Q: What is the target?

A: It is an activator of HSP90 ATPase from Myxococcota, possibly a single domain of that protein. The site combines an exposed strand edge with the face of a neighboring helix.

Q: The target's sequence is: MSGGDVVRVQTFVRVPQRAAFDVFTLELDAWWRTGPAYRVGGRHQGAMHLEPKLGGRVFQEYGERGSSVHEIGAITVWDPPARFAFSWRGINFKHSDPSTTVEVRFEASGEGTRVFVEHRGFAALRPDHPVRHGQNVVEFIGQMGRWWGSVMTGLRVHAERNLP

The starting design, a 75-residue minibinder, is: QRLFGSRILKRVSLNTTNGTLTVEFEEYDPDDNRTIVRVWFISSNGSVEYIVFDLTSDSAEDIELLFDFLLRRLR

Co-folded model of the target and the binder:
Amino acid sequence: MSGGDVVRVQTFVRVPQRAAFDVFTLELDAWWRTGPAYRVGGRHQGAMHLEPKLGGRVFQEYGERGSSVHEIGAITVWDPPARFAFSWRGINFKHSDPSTTVEVRFEASGEGTRVFVEHRGFAALRPDHPVRHGQNVVEFIGQMGRWWGSVMTGLRVHAERNLP
Amino acid sequence: QRLFGSRILKRVSLNTTNGTLTVEFEEYDPDDNRTIVRVWFISSNGSVEYIVFDLTSDSAEDIELLFDFLLRRLR
């Protein structure tokens, strides 16, 4: 029963490695998808933020006039332009729940960049954790892959928007 | 623009000895005229690997990424 812990997603963006890294980390709010599957707060969704340094916060404002904050996690690895990692908690995590971990790697390839996301640690959550929405392990991990794939599509579209 | 994301146009799955391969075609942004393909593989141990590429792209790197992904997982 080693399955159900890890999601790996990759894509290619037609910009250099440093540009891909900077778009990911400095323009998060511009490319992270909106809507209830991707941001908390319903009609009162707010900005996504990433503080670009070791120990920097990753969080979302929400509520009327940004009155509430969802703390996603903190940066645990900061190695620009090649990679960074952060801890990740959903809005439905209890204080006692362990965080999961997201690592993002950037590999130059030709004139573009391969971008890899690895989200791991789901197996440490209790079997009925609300992050799974009642899905079994296989269904949940597949859904997380689709979710990250959709997010990474947003990254690619935004990163490439200024190409001649 | 869209509050709830993209629309899945079609999904095709294939069971292999090493896991299940799924290909999804998604209309990401109809105003942007892009069709995004998502390919994902659930290995027999339950890990998930996913690749995203733009079907409307003629980039050699997208084609190479797709073939590398498939060759490593379907052999």

How do they meet?

A: Every structure and outcome here is a computed prediction, not a measurement. The binder's fourth strand pairs with the target's strand through backbone hydrogen bonds from Val6 to Gln10. Its second and third strands face the target's helix, around Arg146, Gly149, Thr153 and Val157, while its own helix lies near the target's Phe12.

Q: The first candidate has Y28H and I36Q, in the binder's second and third strands. What happens?

A: The pair is predicted to be harmful, and no reliable pose emerges. The binder's Tyr28 rests on the target's Arg33, Thr153 and Val157, and its Ile36 on Thr153. More polar replacements may cover that patch poorly, though their effects can't be separated. The starting sequence remains the working design.

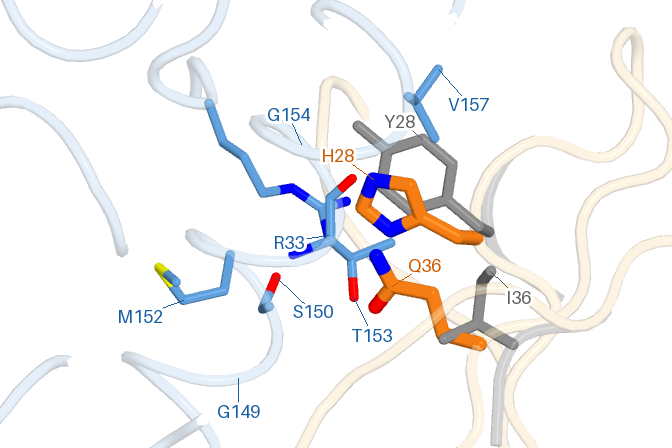
Y28H and I36Q laid onto the earlier pose near the target's Arg33, Thr153 and Val157, with old side chains gray, new ones orange and target residues blue. In every panel, a dashed line is a polar contact in that particular model; the description keeps to bonds found in a majority of the models.

Q: What about Q1M with R38H?

A: The modelled interaction gets stronger, and this becomes the working design. Binder position 1 has no consistent contact either way. The binder's Arg38 lies against the target's Gly149 and Ser150, with its positive charge near the target's Arg33. The shorter, mostly neutral histidine only grazes the helix. Relief of repulsion is a plausible reason, though this pair doesn't isolate it.

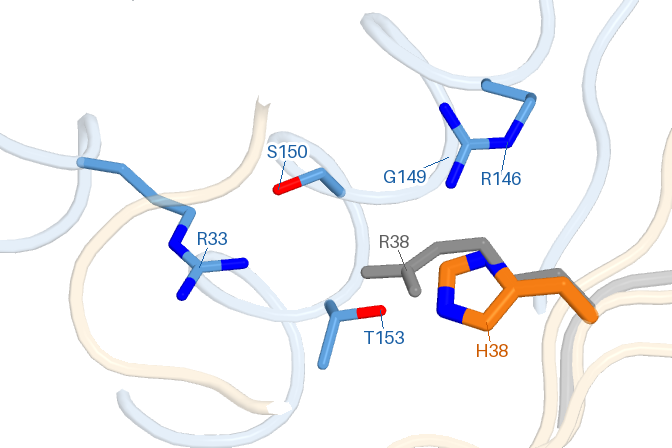
R38H beside the target's Arg33, Gly149, Ser150 and Thr153.

Q: And E61H, in the binder's helix?

A: It comes out far behind in the prediction and is dropped. Glutamate and histidine both lie against the target's Phe12, so the contacts don't explain the loss. Removing a negative charge may matter against this arginine-rich site.

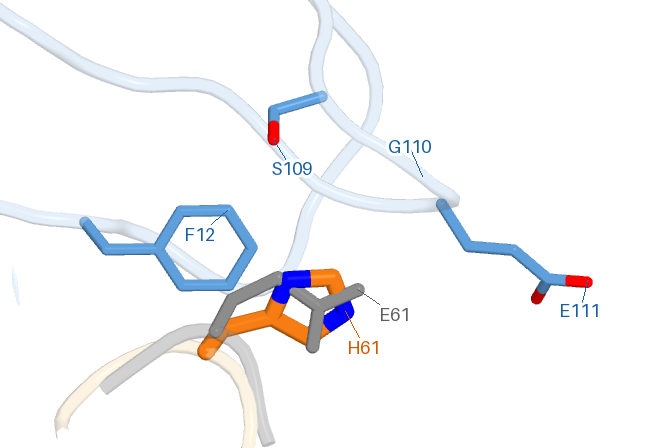
E61H near the target's Phe12, Ser109 and Glu111.

Q: How do R34Y and Y50W fare together?

A: They are computed to be very unfavorable, and neither stays. Tyrosine at binder position 34 keeps arginine's contact with the target's Val157 but loses its salt bridge to Glu160. At binder position 50, tryptophan preserves the strand pairing while trading contact with the target's Gly149 for Gly142. The missing bridge or the added bulk could be responsible.

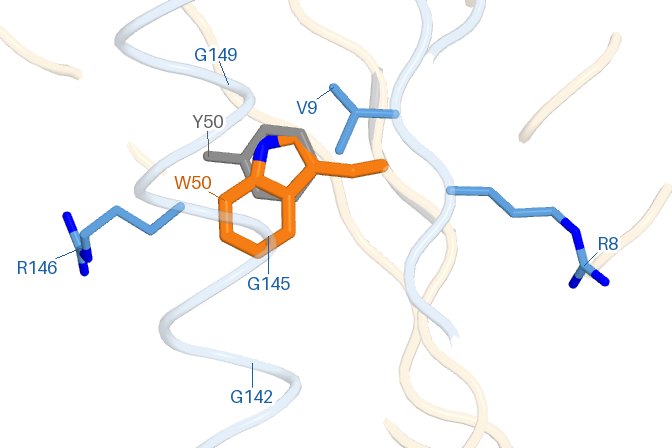
Y50W among the target's Val9, Gly142, Gly145, Arg146 and Gly149.

Q: What do R2I and H38N do?

A: The modelled interaction gets much weaker, with no dependable pose, so both are discarded. The binder's Arg2 has no regular partner, and its His38 only brushes the target's Gly149, Ser150 and Thr153. Such light contacts offer little explanation.

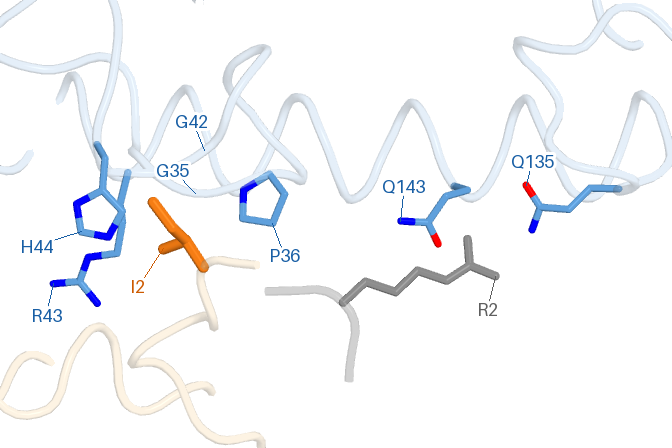
R2I laid onto the earlier pose, near the target's Pro36, Arg43, His44 and Gln143.

Q: Suppose the edits are D32T and V48F?

A: That candidate is predicted to be severely damaging and is set aside, its placement uncertain. The binder's loop residue Asp32 just reaches the target's Val157, whereas its Val48 sits in the paired strand against the target's Val7 and Ile141. A phenyl ring might crowd that junction, but neither edit is tested alone.

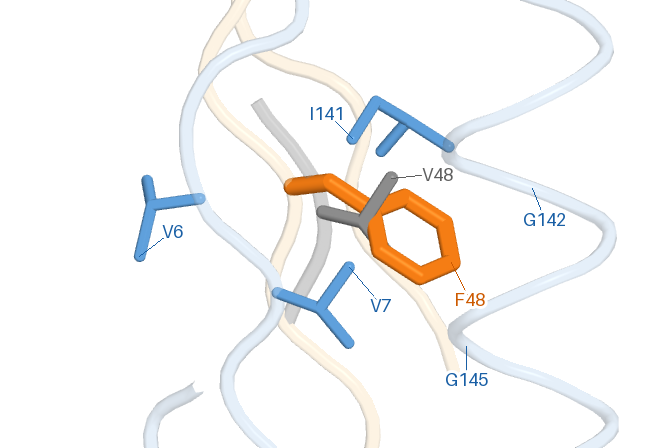
V48F beside the target's Val7, Ile141, Gly142 and Gly145.

Q: What about I36V by itself?

A: Small as it is, the edit is computed to be highly unfavorable and is not kept. The binder's Ile36 presses against the target's Thr153; with valine, one carbon shorter, the complex has no trustworthy pose. Isoleucine's reach seems to matter.

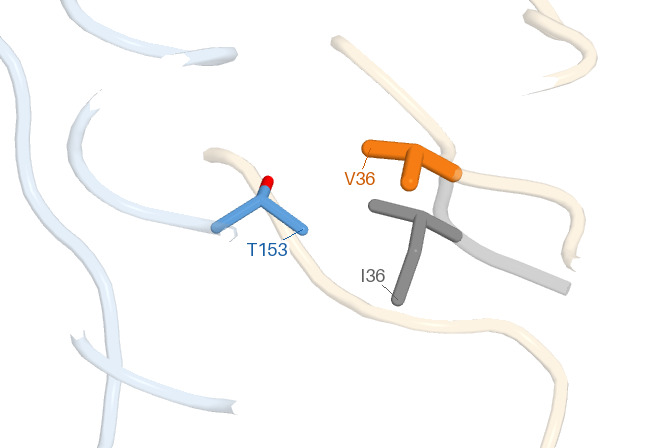
I36V next to the target's Thr153.

Q: How does G5D with Y50A do?

A: It comes out ahead in the prediction and becomes the working design. Binder position 5 makes no lasting contact before or after. At binder position 50, alanine gives up tyrosine's contacts with the target's Gly145, Arg146 and Gly149, yet still touches Val9 and keeps the backbone bonds to Arg8 and Gln10. The ring appears dispensable. A small residue may let the sheet settle more easily, though the new aspartate could also contribute.

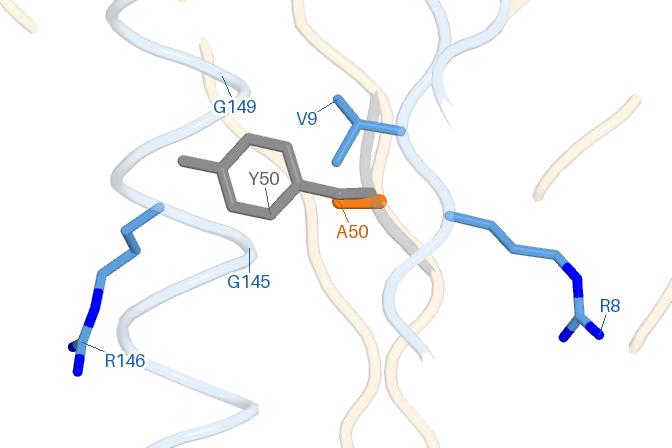
Y50A with the target's Arg8, Val9, Gly145, Arg146 and Gly149.

Q: And E24D combined with E61P?

A: The prediction puts this candidate behind, so the working design stands. The binder's Glu24, in its second strand, lies along the target's Arg146, which the shorter aspartate hardly reaches. Proline at binder position 61 still meets the target's Phe12, but removes a charge and restricts the backbone. Either edit could account for the decline.

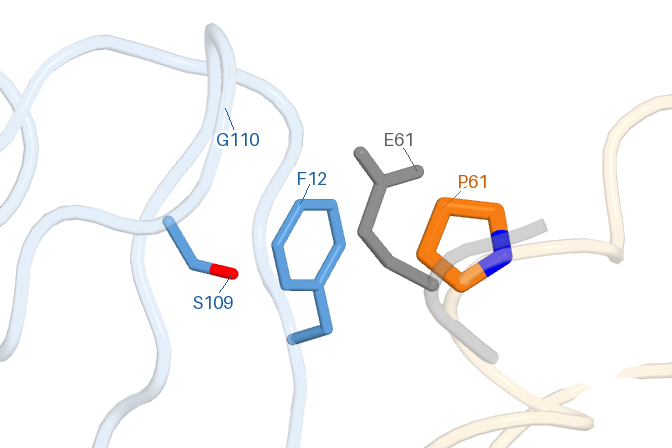
E61P near the target's Phe12, Ser109 and Gly110.

Q: What does I36N do?

A: It is predicted to be very harmful and is left out. Asparagine keeps isoleucine's contact with the target's Thr153 and even adds a hydrogen bond to it, while the binder's Trp40 loses touch with the target's Arg146. Taken with valine, this suggests the position needs both length and nonpolar character, which a hydrogen bond doesn't replace.

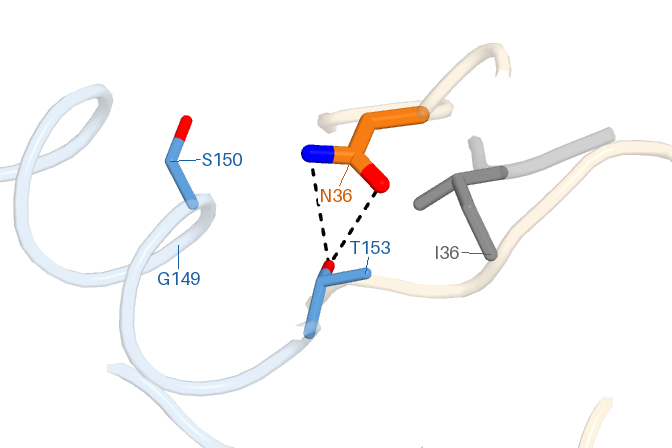
I36N beside the target's Gly149, Ser150 and Thr153.

Q: What happens with L3R and R34E?

A: This pair falls far behind in the prediction, yields no convincing pose and is dropped. The binder's Leu3 has no steady partner, while its Arg34 leans on the target's Val157. The charge reversal at the interface is a suspect, but adding a positive charge at position 3 may matter too.

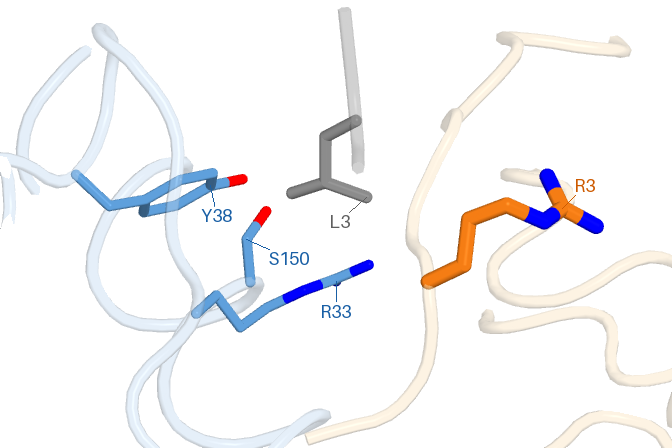
L3R laid onto the earlier pose, near the target's Arg33, Tyr38 and Ser150.

Q: What if H38R restores the original arginine?

A: The modelled interaction becomes much weaker, so histidine stays. In this working design the binder's His38 contacts the target's Gly149 and Ser150. Arginine keeps only Gly149, and the binder's Gly46 loses its backbone bond to the target's Gly4. This single edit supports crediting R38H for the earlier gain, perhaps because a long, positive side chain fits badly beside the target's arginines.

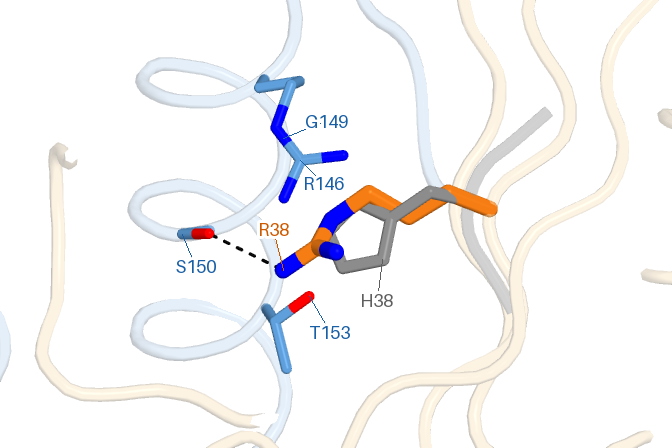
H38R against the target's Arg146, Gly149, Ser150 and Thr153.

Q: And E49T, in the binder's fourth strand?

A: It is predicted to be strongly advantageous and joins the working design. The binder's Glu49 forms a salt bridge with the target's Arg8, which threonine scarcely touches. Meanwhile the binder's Val48 gains contact with the target's Gly145, and its Asp58 replaces its Asp62 as partner to the target's Arg156. Threonine's branched side chain favors strand geometry, which may be worth more than an exposed salt bridge.

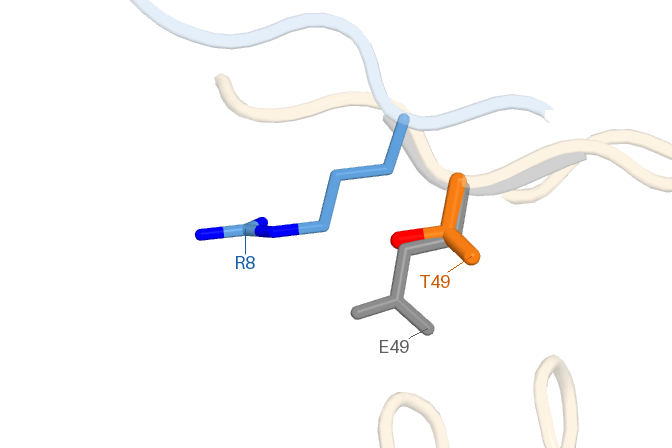
E49T next to the target's Arg8.

Q: How does R34E fare alone?

A: It is computed to be very unfavorable, and arginine is retained. Although the binder's Arg34 sits near the target's positive Arg14 and Arg156, it covers Val157 and forms a salt bridge with Glu160. Glutamate loses the bridge and most of that packing. The local partners seem to count for more than the site's overall charge.

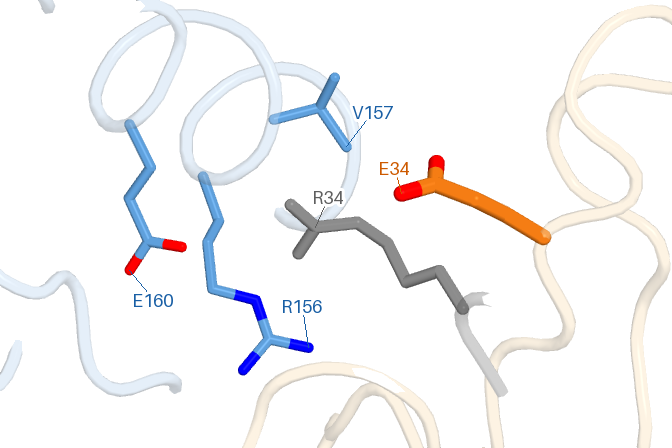
R34E near the target's Arg156, Val157 and Glu160.

Q: What about Y28W with H38Y?

A: Together they are predicted to be harmful, so neither is adopted. Tryptophan at binder position 28 keeps the target's Thr153 and Val157 and adds Arg33 and Gly154. Tyrosine at binder position 38 adds the target's Ser150 and a hydrogen bond to Thr153. However, the binder's Val48 and Leu65 lose the target's Gly145 and Arg114, respectively. Larger rings may gain local contact at the expense of the fit elsewhere.

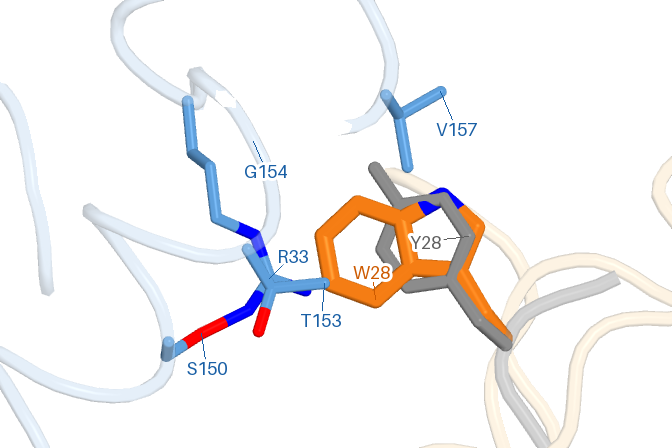
Y28W among the target's Arg33, Thr153, Gly154 and Val157.

Q: What do R2G and V48L do?

A: The modelled interaction weakens greatly, and the working design is unchanged. Leucine at binder position 48 keeps valine's backbone bonds but loses the target's Gly142. The pose shifts: the binder's new Gly2 skims the target's Ala37 and His133, and its Met1 meets the target's Trp88, Met144 and Trp147. Salt bridges to the target's Arg146 and Glu160 disappear. Either edit might drive the shift.

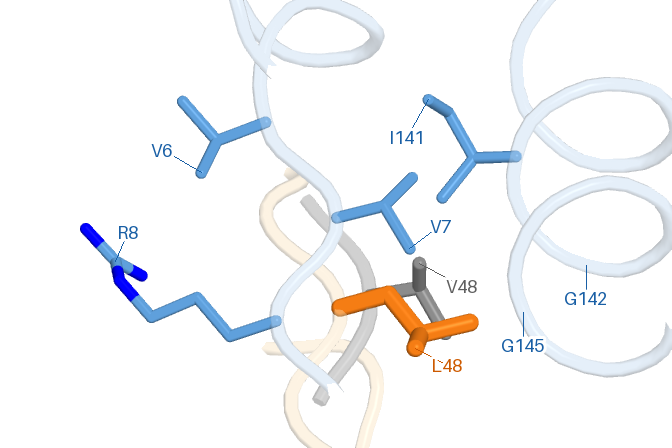
V48L beside the target's Val7, Ile141, Gly142 and Gly145.

Q: And P30D, in a binder loop?

A: It is predicted to be tolerated, with essentially no change, and is not carried forward. Proline has no stable target contact there, and aspartate only grazes the target's Val157. The binder's Phe4 gains contact with that valine as its Tyr28 loses it. The position appears peripheral.

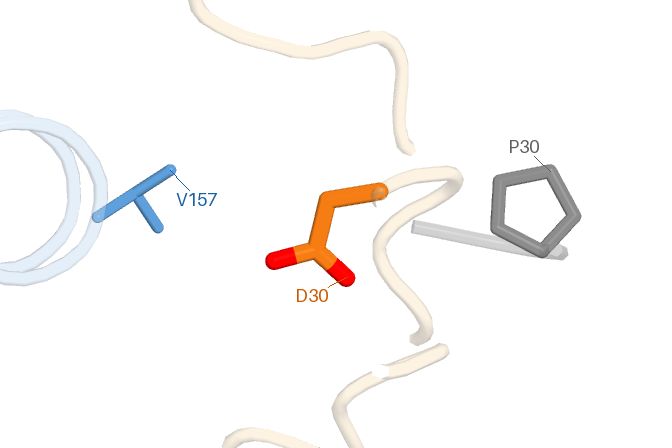
P30D near the target's Val157, with the old binder laid onto the new pose.

Q: Which design is best overall?

A: The one carrying Q1M, G5D, R38H, E49T and Y50A. It comes out far ahead of the start in the prediction, with a confidently modelled interface.

Its sequence is: MRLFDSRILKRVSLNTTNGTLTVEFEEYDPDDNRTIVHVWFISSNGSVTAIVFDLTSDSAEDIELLFDFLLRRLR

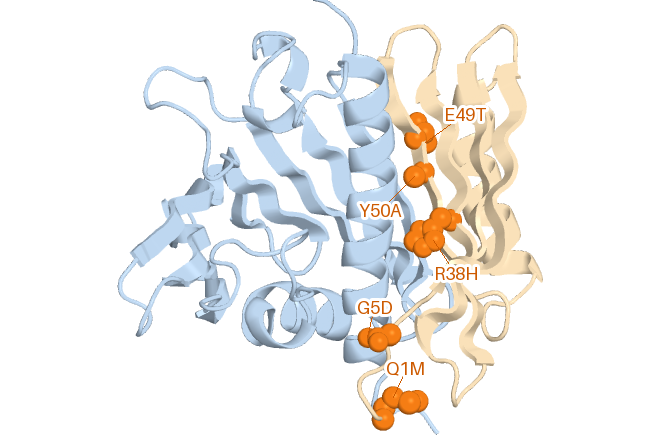
The whole final complex, with the target pale blue, the binder pale orange and side chains that differ from the start as orange spheres.

Q: So what does this target want from a binder?

A: The predictions favor a strand that pairs with the target's edge from Gly4 to Thr11, through binder positions 46, 48, 50 and 52. Compact side chains suit it: Val48, Thr49, Ala50 and Val52. Candidates with larger residues at 48 or 50 fall behind, though always alongside another edit.

Against the target's helix, they favor the binder's Ile36 on Thr153, Tyr28 over Thr153 and Val157, and His38 by Arg146 and Gly149. Charges work best beside specific partners: the binder's Glu24 and Glu26 with the target's Arg146, its Asp58 with Arg156, and its Arg34 with Glu160. The binder's helix adds nonpolar cover, with Leu65, Leu66 and Phe69 on the target's sheet, and its Glu61 seems worth keeping, for reasons the contacts leave unclear.

The predictions argue against a shorter or polar residue at binder position 36, arginine at 38, charge reversal at 34, and adding bulk merely to make more contact.